# A helical minibinder against a mycobacterial PRC-barrel protein

The starting design is a 74-residue minibinder whose first three helices sit against a stretch of loop and an adjoining helix on its target, a PRC-barrel domain containing protein from Mycobacterium. All structures and outcomes here are computed, and none comes from a binding experiment.

Target sequence: MTSQDHVTLSALTGTGVTVKNATDDMRGRKVTDRDGMDVGKVHDVFVDDRERKARFLLVERGGLLGIDEKKSFIPVDVIRRTTSDDVYINDTRDHVAEAPGYDPYLVNDRSYQSSIYDHYGCAPYWSASYTYPGFNL

Starting binder sequence: MSTEEIVEFALEYFAKGEYRYGFRFIAMKVLGLDYSEASRSVKEKVKDPKELGKIFQENREALKELILELKKLQ

Predicted structure:
């Protein structure tokens, strides 16, 4: 059993859950892919309610007048680097677009989370050897 | 999860135009399939998710009956 088998993820917006480290609240930052392409903006951060660590970013790419907005559910483990205004990910915009789509009703479903981790080739946060990524400003 | 709750969630997906995702949710909650299995099953077995989803939007009781019948297969 991993130490993370029983945690619940909650969005920072509207839930009262907070991050342990203020730099983990990445809401509003611009997301740029490994090739310098715009991926979108961090709309929300999903946080482990026990350790108060960020687990997923909800990244929103605008549509026409807010219509057909695209949302991506991206593990924080894909982040290469952060600044106060930006998040740089170690993957491409096209590969992000191919990921399992954001589904608000399945956020806490382990098989949904696993399919996202599998897509990005990341160890899940519940694996025994998981190391939380540092987010440098 | 009760049948009524599953009906409500499926109808919410359909109202958003996310017809395939609604059927995936049904497969996961009623048939016990994991996310990947449910996604594949819906792609293979639901020929026209939009058409079928719209029918269920117009006939909530038919959707409930489908879910009850699927539960009997467990």
């Amino acid at each position: 059993m991993t130490s993370q088998d029983h945690v619940t993820l909650s969005a920072l917006t509207g839930t009262g859950v907070t991050v342990k480290n203020a730099t983990d609240d990445m809401r509003g930052r611009k997301v740029t892919d490994r090739d310098g392409m715009d991926v979108g903006k961090v709309h929300d951060v999903f946080v482990d309610d026990r350790e108060r660590k960020a687990r997923f970013l909800l990244v929103e790419r605008g549509g026409l007048l807010g219509i057909d907005e695209k949302k991506s559910f991206i593990p924080v483990d894909v982040i290469r680097r952060t600044t106060s205004d930006d998040v740089y990910i170690n993957d491409t915009r096209d590969h992000v677009a191919e990921a399992p789509g954001y589904d608000p009703y399945l956020v806490n479903d382990r098989s949904y989370q696993s399919s996202i981790y599998d897509h990005y080739g990341c160890a899940p946060y519940w694996s025994a050897s998981y190391t939380y990524p540092g987010f440098n400003l | 999860m009760s049948t009524e709750e599953i009906v409500e969630f499926a109808l919410e997906y359909f109202a958003k135009g996310e017809y395939r995702y609604g059927f995936r949710f049904i497969a996961m909650k009623v048939l016990g399939l994991d996310y990947s299995e449910a996604s594949r099953s819906v792609k293979e077995k639901v020929k026209d998710p939009k058409e079928l989803g719209k029918i269920f939007q117009e006939n909530r009781e038919a959707l409930k009956e489908l879910i009850l019948e699927l539960k009997k297969l467990q």

On binder helix 1, Phe9, Glu12 and Tyr13 gather around the target's Tyr105, and Tyr13 also reaches target Asp103. Helix 2 meets the same loop: Arg24 pairs with Asp103, Phe25 lies against Tyr105 and Leu106, and Met28 touches Leu106. Further along the binder, Asp34 and Tyr35 meet the target helix around Ser111.

Each round makes one change to the running best, which at first is this design.

## Around the target helix

What happens if the binder's aromatic Tyr35 gives way to a flexible chain, in Tyr35Met? Predicted binding is greatly reduced. The tyrosine nestles among the target's Pro100, Leu106, Ser111, Tyr112 and Ser115, with a backbone hydrogen bond to Ser111. With methionine, the binder cannot be placed reliably. Methionine is hydrophobic too, so the broad, rigid shape of the ring probably matters.

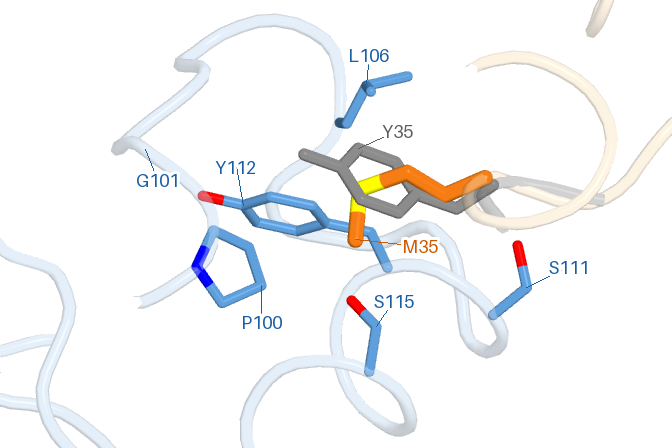
Tyr35Met laid onto the earlier design's pose, with the old side chain gray, the new one orange, and target Pro100, Gly101, Leu106, Ser111, Tyr112 and Ser115 blue. The close-ups each come from a single predicted structure, whose polar contacts are dashed; the text follows the consensus of the predictions, so the two can differ.

How does a ring fare next door in the binder's loop, with Asp34Phe? The calculation strongly disfavors it. Aspartate rests against target Ser111, whereas the variant has no dependable docked position. A small polar residue generally suits a loop leading into a helix, and a bulky nonpolar one may disturb that turn.

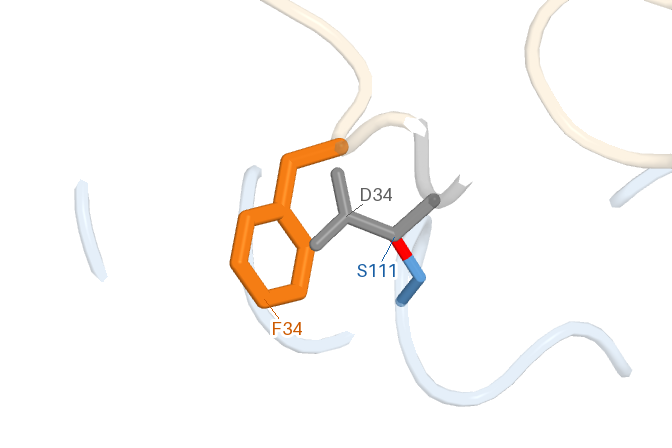
Asp34Phe beside the target's Ser111.

What about Lys29Asn, which shortens and neutralizes a side chain on binder helix 2? This is a far poorer predicted binder. The lysine only grazes target Asp109, yet with asparagine the whole placement becomes uncertain. So faint a contact hardly explains the result, though attraction between the opposite charges may contribute.

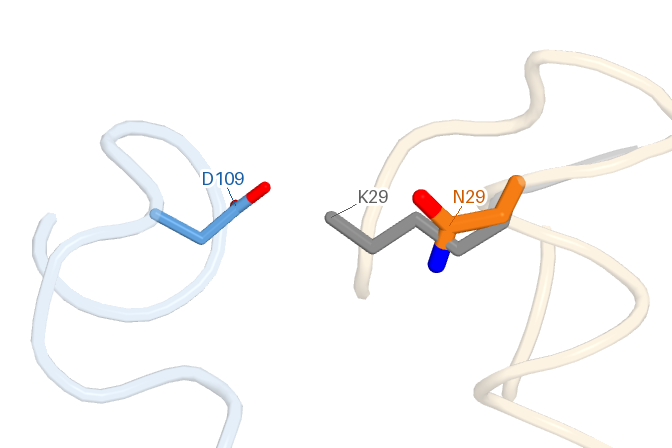
Lys29Asn shown with target Asp109.

Suppose binder helix 3 takes on a negative charge, through Ser36Asp: what follows? Predicted binding is improved, and the variant becomes the running best. Serine only brushes target Ser115, while the longer aspartate forms a hydrogen bond to it. The new charge also lies near the target's negative Asp118, but the gain apparently outweighs any repulsion.

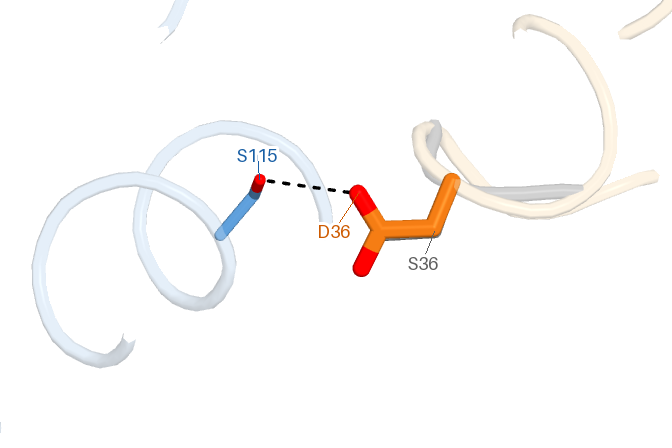
Ser36Asp next to the target's Ser115.

## The target loop from Pro100 to Leu106

What does Tyr13Val, a smaller, branched residue on binder helix 1, do to the design? It is expected to hurt badly. Tyrosine hydrogen-bonds to target Asp103 and lies against both Asp103 and Tyr105. The valine variant finds no convincing position on the target, plausibly because it has neither the reach nor the hydroxyl for that work.

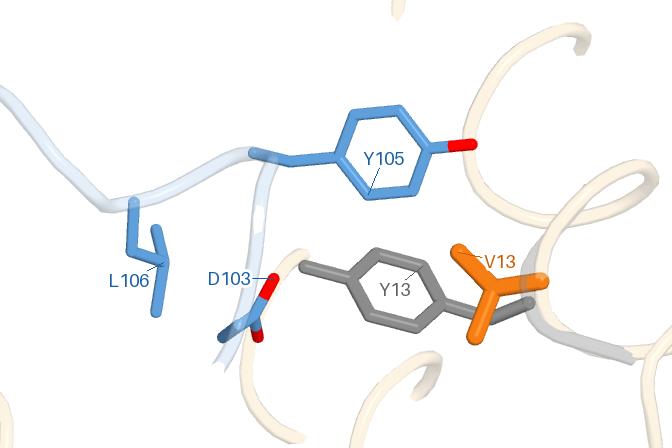
Tyr13Val laid onto the earlier design's pose, with target Asp103, Tyr105 and Leu106.

And if a ring is traded for a branched chain one turn earlier, in Phe9Ile? The change is predicted to be advantageous, and it joins Asp36 in the running best. Both side chains lean on target Tyr105, so the contacts do not explain the gain. Isoleucine may simply fit the space beside that ring more comfortably.

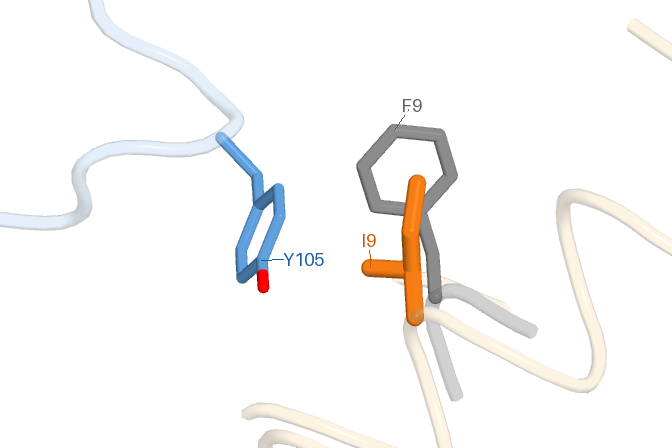
Phe9Ile against the target's Tyr105.

How does the design respond when Arg24Trp replaces a charge with a large ring? It becomes a much poorer predicted binder. The binder's arginine forms a salt bridge with target Asp103, and with tryptophan no trustworthy complex emerges. The likely cost is that the target's carboxylate loses its positive partner.

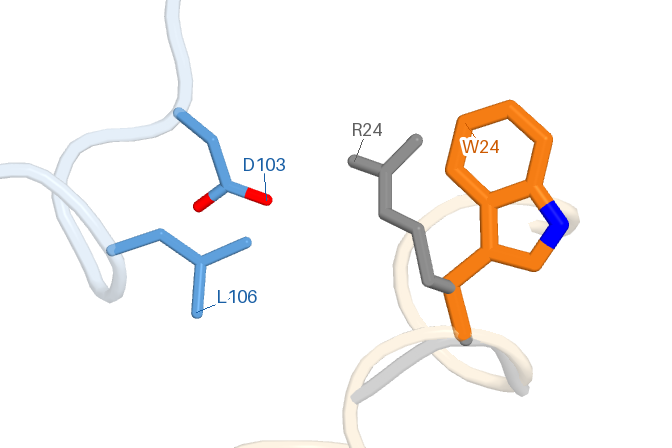
Arg24Trp laid onto the earlier design's pose, with target Asp103 and Leu106.

Back at binder position 35, where the target's loop and helix come together, what does Tyr35Pro do? It is predicted to be severely damaging. The tyrosine's contacts span target Pro100 to Ser115, while the proline variant cannot be docked with any certainty. Proline constrains the backbone and has no amide hydrogen to donate, but since methionine also fares badly, the missing ring is the simpler shared explanation.

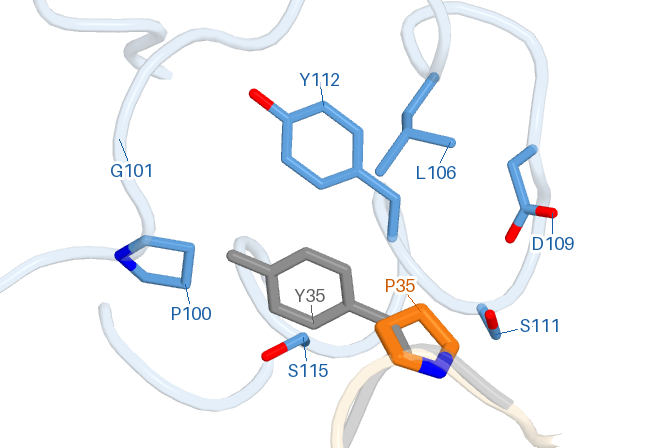
Tyr35Pro laid onto the earlier design's pose, among target residues including Pro100, Leu106, Ser111, Tyr112 and Ser115.

What comes of a small polar residue on binder helix 2, as in Phe25Ser? Predicted binding is sharply reduced. Phenylalanine covers target Tyr105 and Leu106, whereas serine keeps no lasting contact with the target. The binder's Glu12 also stops resting on Tyr105, and Lys29 loses the salt bridge it makes to target Asp109 in the running best. Removing this hydrophobic bulk seems to loosen the surrounding interface.

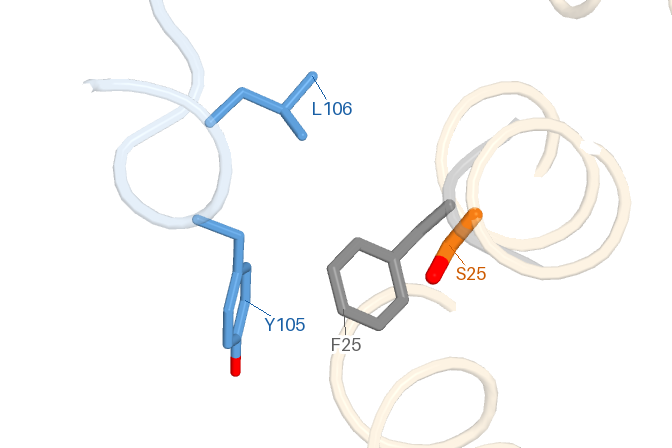
Phe25Ser with the target's Tyr105 and Leu106.

How does Arg24Tyr compare, offering a ring tipped with a hydroxyl? It is heavily disfavored by the calculation. In place of a complex with a salt bridge to target Asp103, there is only an uncertain arrangement. Tyrosine and tryptophan can both donate a hydrogen bond, so their results suggest that this binder position needs arginine's charge or its flexible reach.

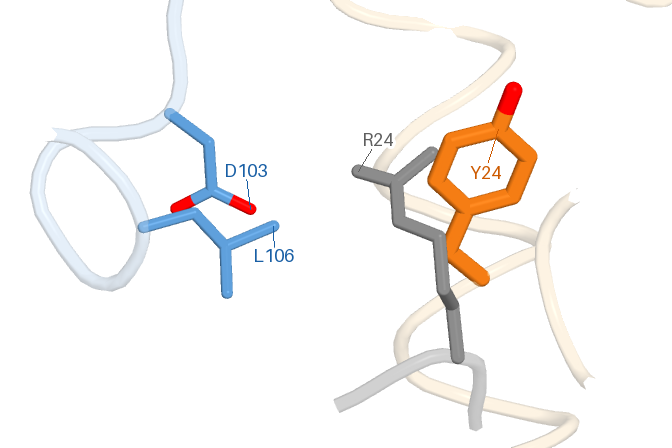
Arg24Tyr near target Asp103 and Leu106.

What if tyrosine goes one position along instead, in Phe25Tyr? Predicted binding is essentially unchanged, and the running best keeps phenylalanine. Either ring lies against target Tyr105 and Leu106. Taken with the serine round, this suggests that the ring does the work and the added hydroxyl makes little difference.

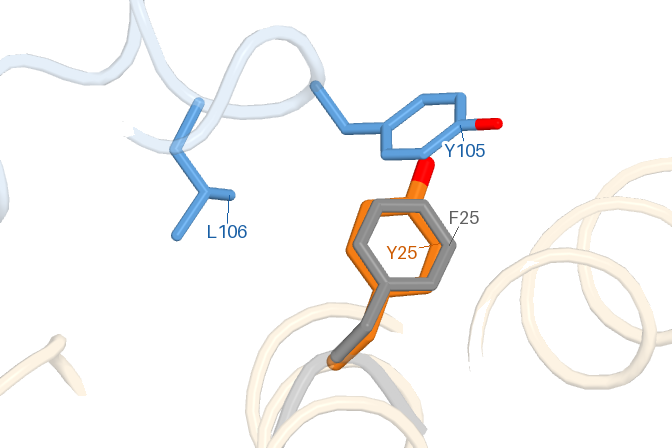
Phe25Tyr against target Tyr105 and Leu106.

## Beside the target's Tyr105 and Leu106

What is the effect of Glu12Pro on binder helix 1? The change is expected to hurt a great deal. Glutamate lies along target Tyr105 and hydrogen-bonds to it. Proline holds no stable contact, and the binder's Phe25 also loses touch with Tyr105. Because proline interrupts a helix's backbone hydrogen bonds, a distorted helix is a reasonable inference.

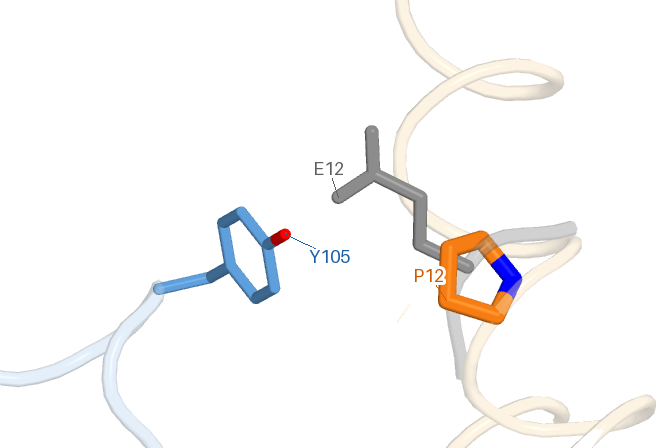
Glu12Pro beside the target's Tyr105.

How about a small hydrophobic residue at the same place, with Glu12Val? It is predicted to be tolerated, about level with the running best, and is not carried forward. Valine still touches target Tyr105 but cannot make glutamate's hydrogen bond, and the salt bridge from binder Lys29 to target Asp109 disappears too. Neither bond appears indispensable, or else valine's nonpolar contact makes up for them.

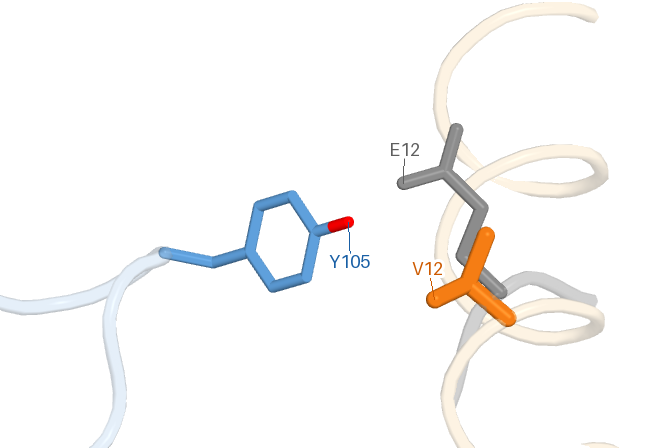
Glu12Val shown with target Tyr105.

Where does Met28Asn, a shorter and more polar residue on binder helix 2, leave the design? It gives a far poorer predicted binder. Methionine presses against target Leu106, and the asparagine variant has no well-defined place on the target. An amide is probably a poor partner for leucine, whose side chain offers it no hydrogen bonds in return for shedding water.

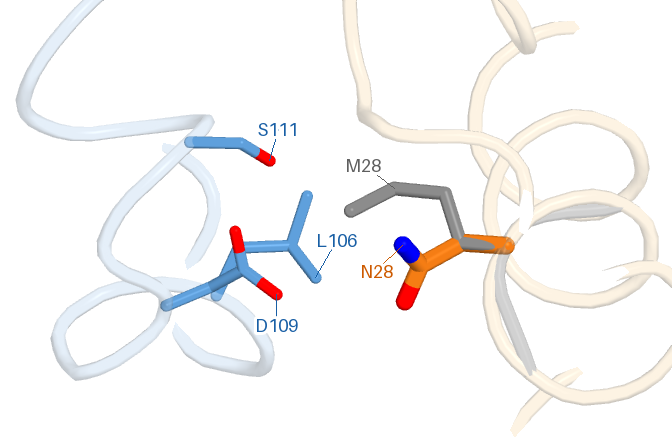
Met28Asn laid onto the earlier design's pose, with target Leu106, Asp109 and Ser111.

What happens when Glu12Asp keeps the binder's charge but shortens the side chain by one carbon? The calculation favors it, and Asp12 enters the running best alongside Ile9 and Asp36. Like glutamate, aspartate touches target Tyr105 and hydrogen-bonds to it, so the contacts alone do not account for the difference. Perhaps the shorter chain gives up less freedom in making the same bond.

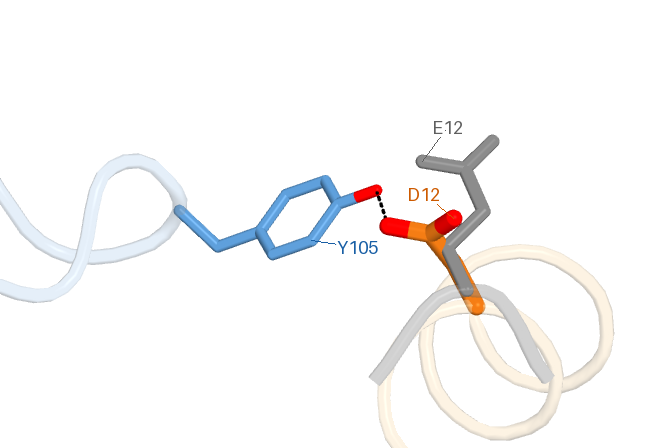
Glu12Asp next to the target's Tyr105.

And what if that aspartate becomes an aromatic residue, in Asp12Tyr? Predicted binding is reduced, so aspartate stays. The new ring lies against target Tyr105 without the hydrogen bond, while the binder's Tyr21 gains a contact with target Asp103. Those contacts seem to be worth less than a short, well-placed carboxylate.

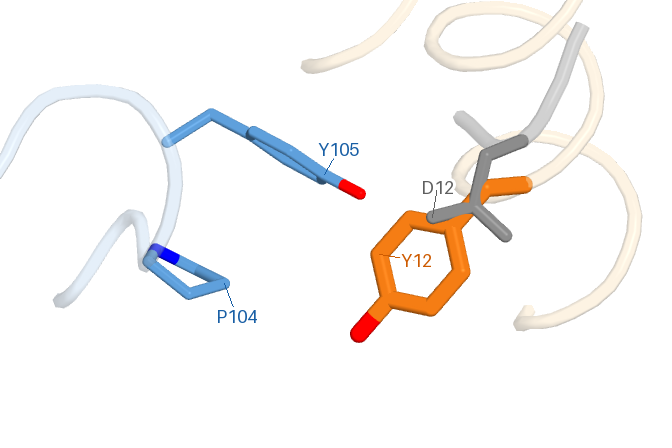
Asp12Tyr with target Pro104 and Tyr105.

## The interface as a whole

The best design of the series combines Phe9Ile, Glu12Asp and Ser36Asp. It is a far better predicted binder than the starting design, and its interface is modelled with confidence.

Final binder sequence: MSTEEIVEIALDYFAKGEYRYGFRFIAMKVLGLDYDEASRSVKEKVKDPKELGKIFQENREALKELILELKKLQ

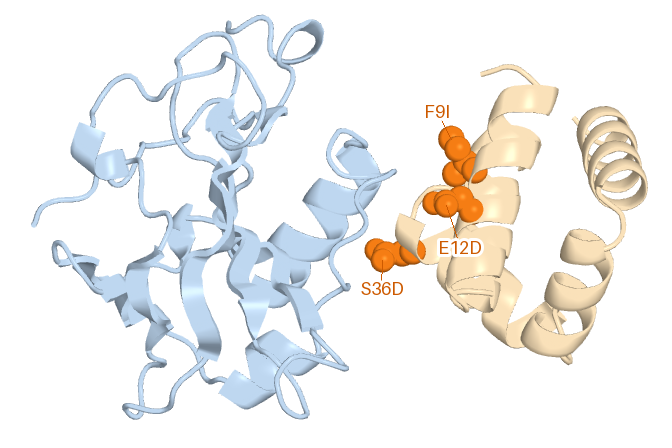
The whole final complex, with the target pale blue, the binder pale orange, and the side chains that differ from the start as orange spheres.

What, then, does this target want from a binder? The predictions favor hydrophobic cover for the target's Tyr105 and Leu106. On the binder, that means isoleucine in preference to phenylalanine at position 9, either phenylalanine or tyrosine at 25, and methionine at 28. They also favor tyrosine at 13, linking target Asp103 and Tyr105, and tyrosine at 35, spanning the target's loop and helix.

Around that core, the calculation prefers positive partners for the target's acidic loop residues, with binder Arg24 facing Asp103 and Lys29 facing Asp109. It favors aspartate at binder positions 12 and 36, hydrogen-bonded to target Tyr105 and Ser115 respectively, and keeping the small Asp34 beside target Ser111.

The changes to avoid, according to these predictions, are removing the ring at binder position 13 or 35, putting a small polar residue at 25 or 28, losing the positive side chain at 24 or 29, and placing proline at 12 or 35. Trading the aspartate at 34 for a bulky ring is also strongly disfavored, and a similar trade at 12 carries a smaller predicted cost.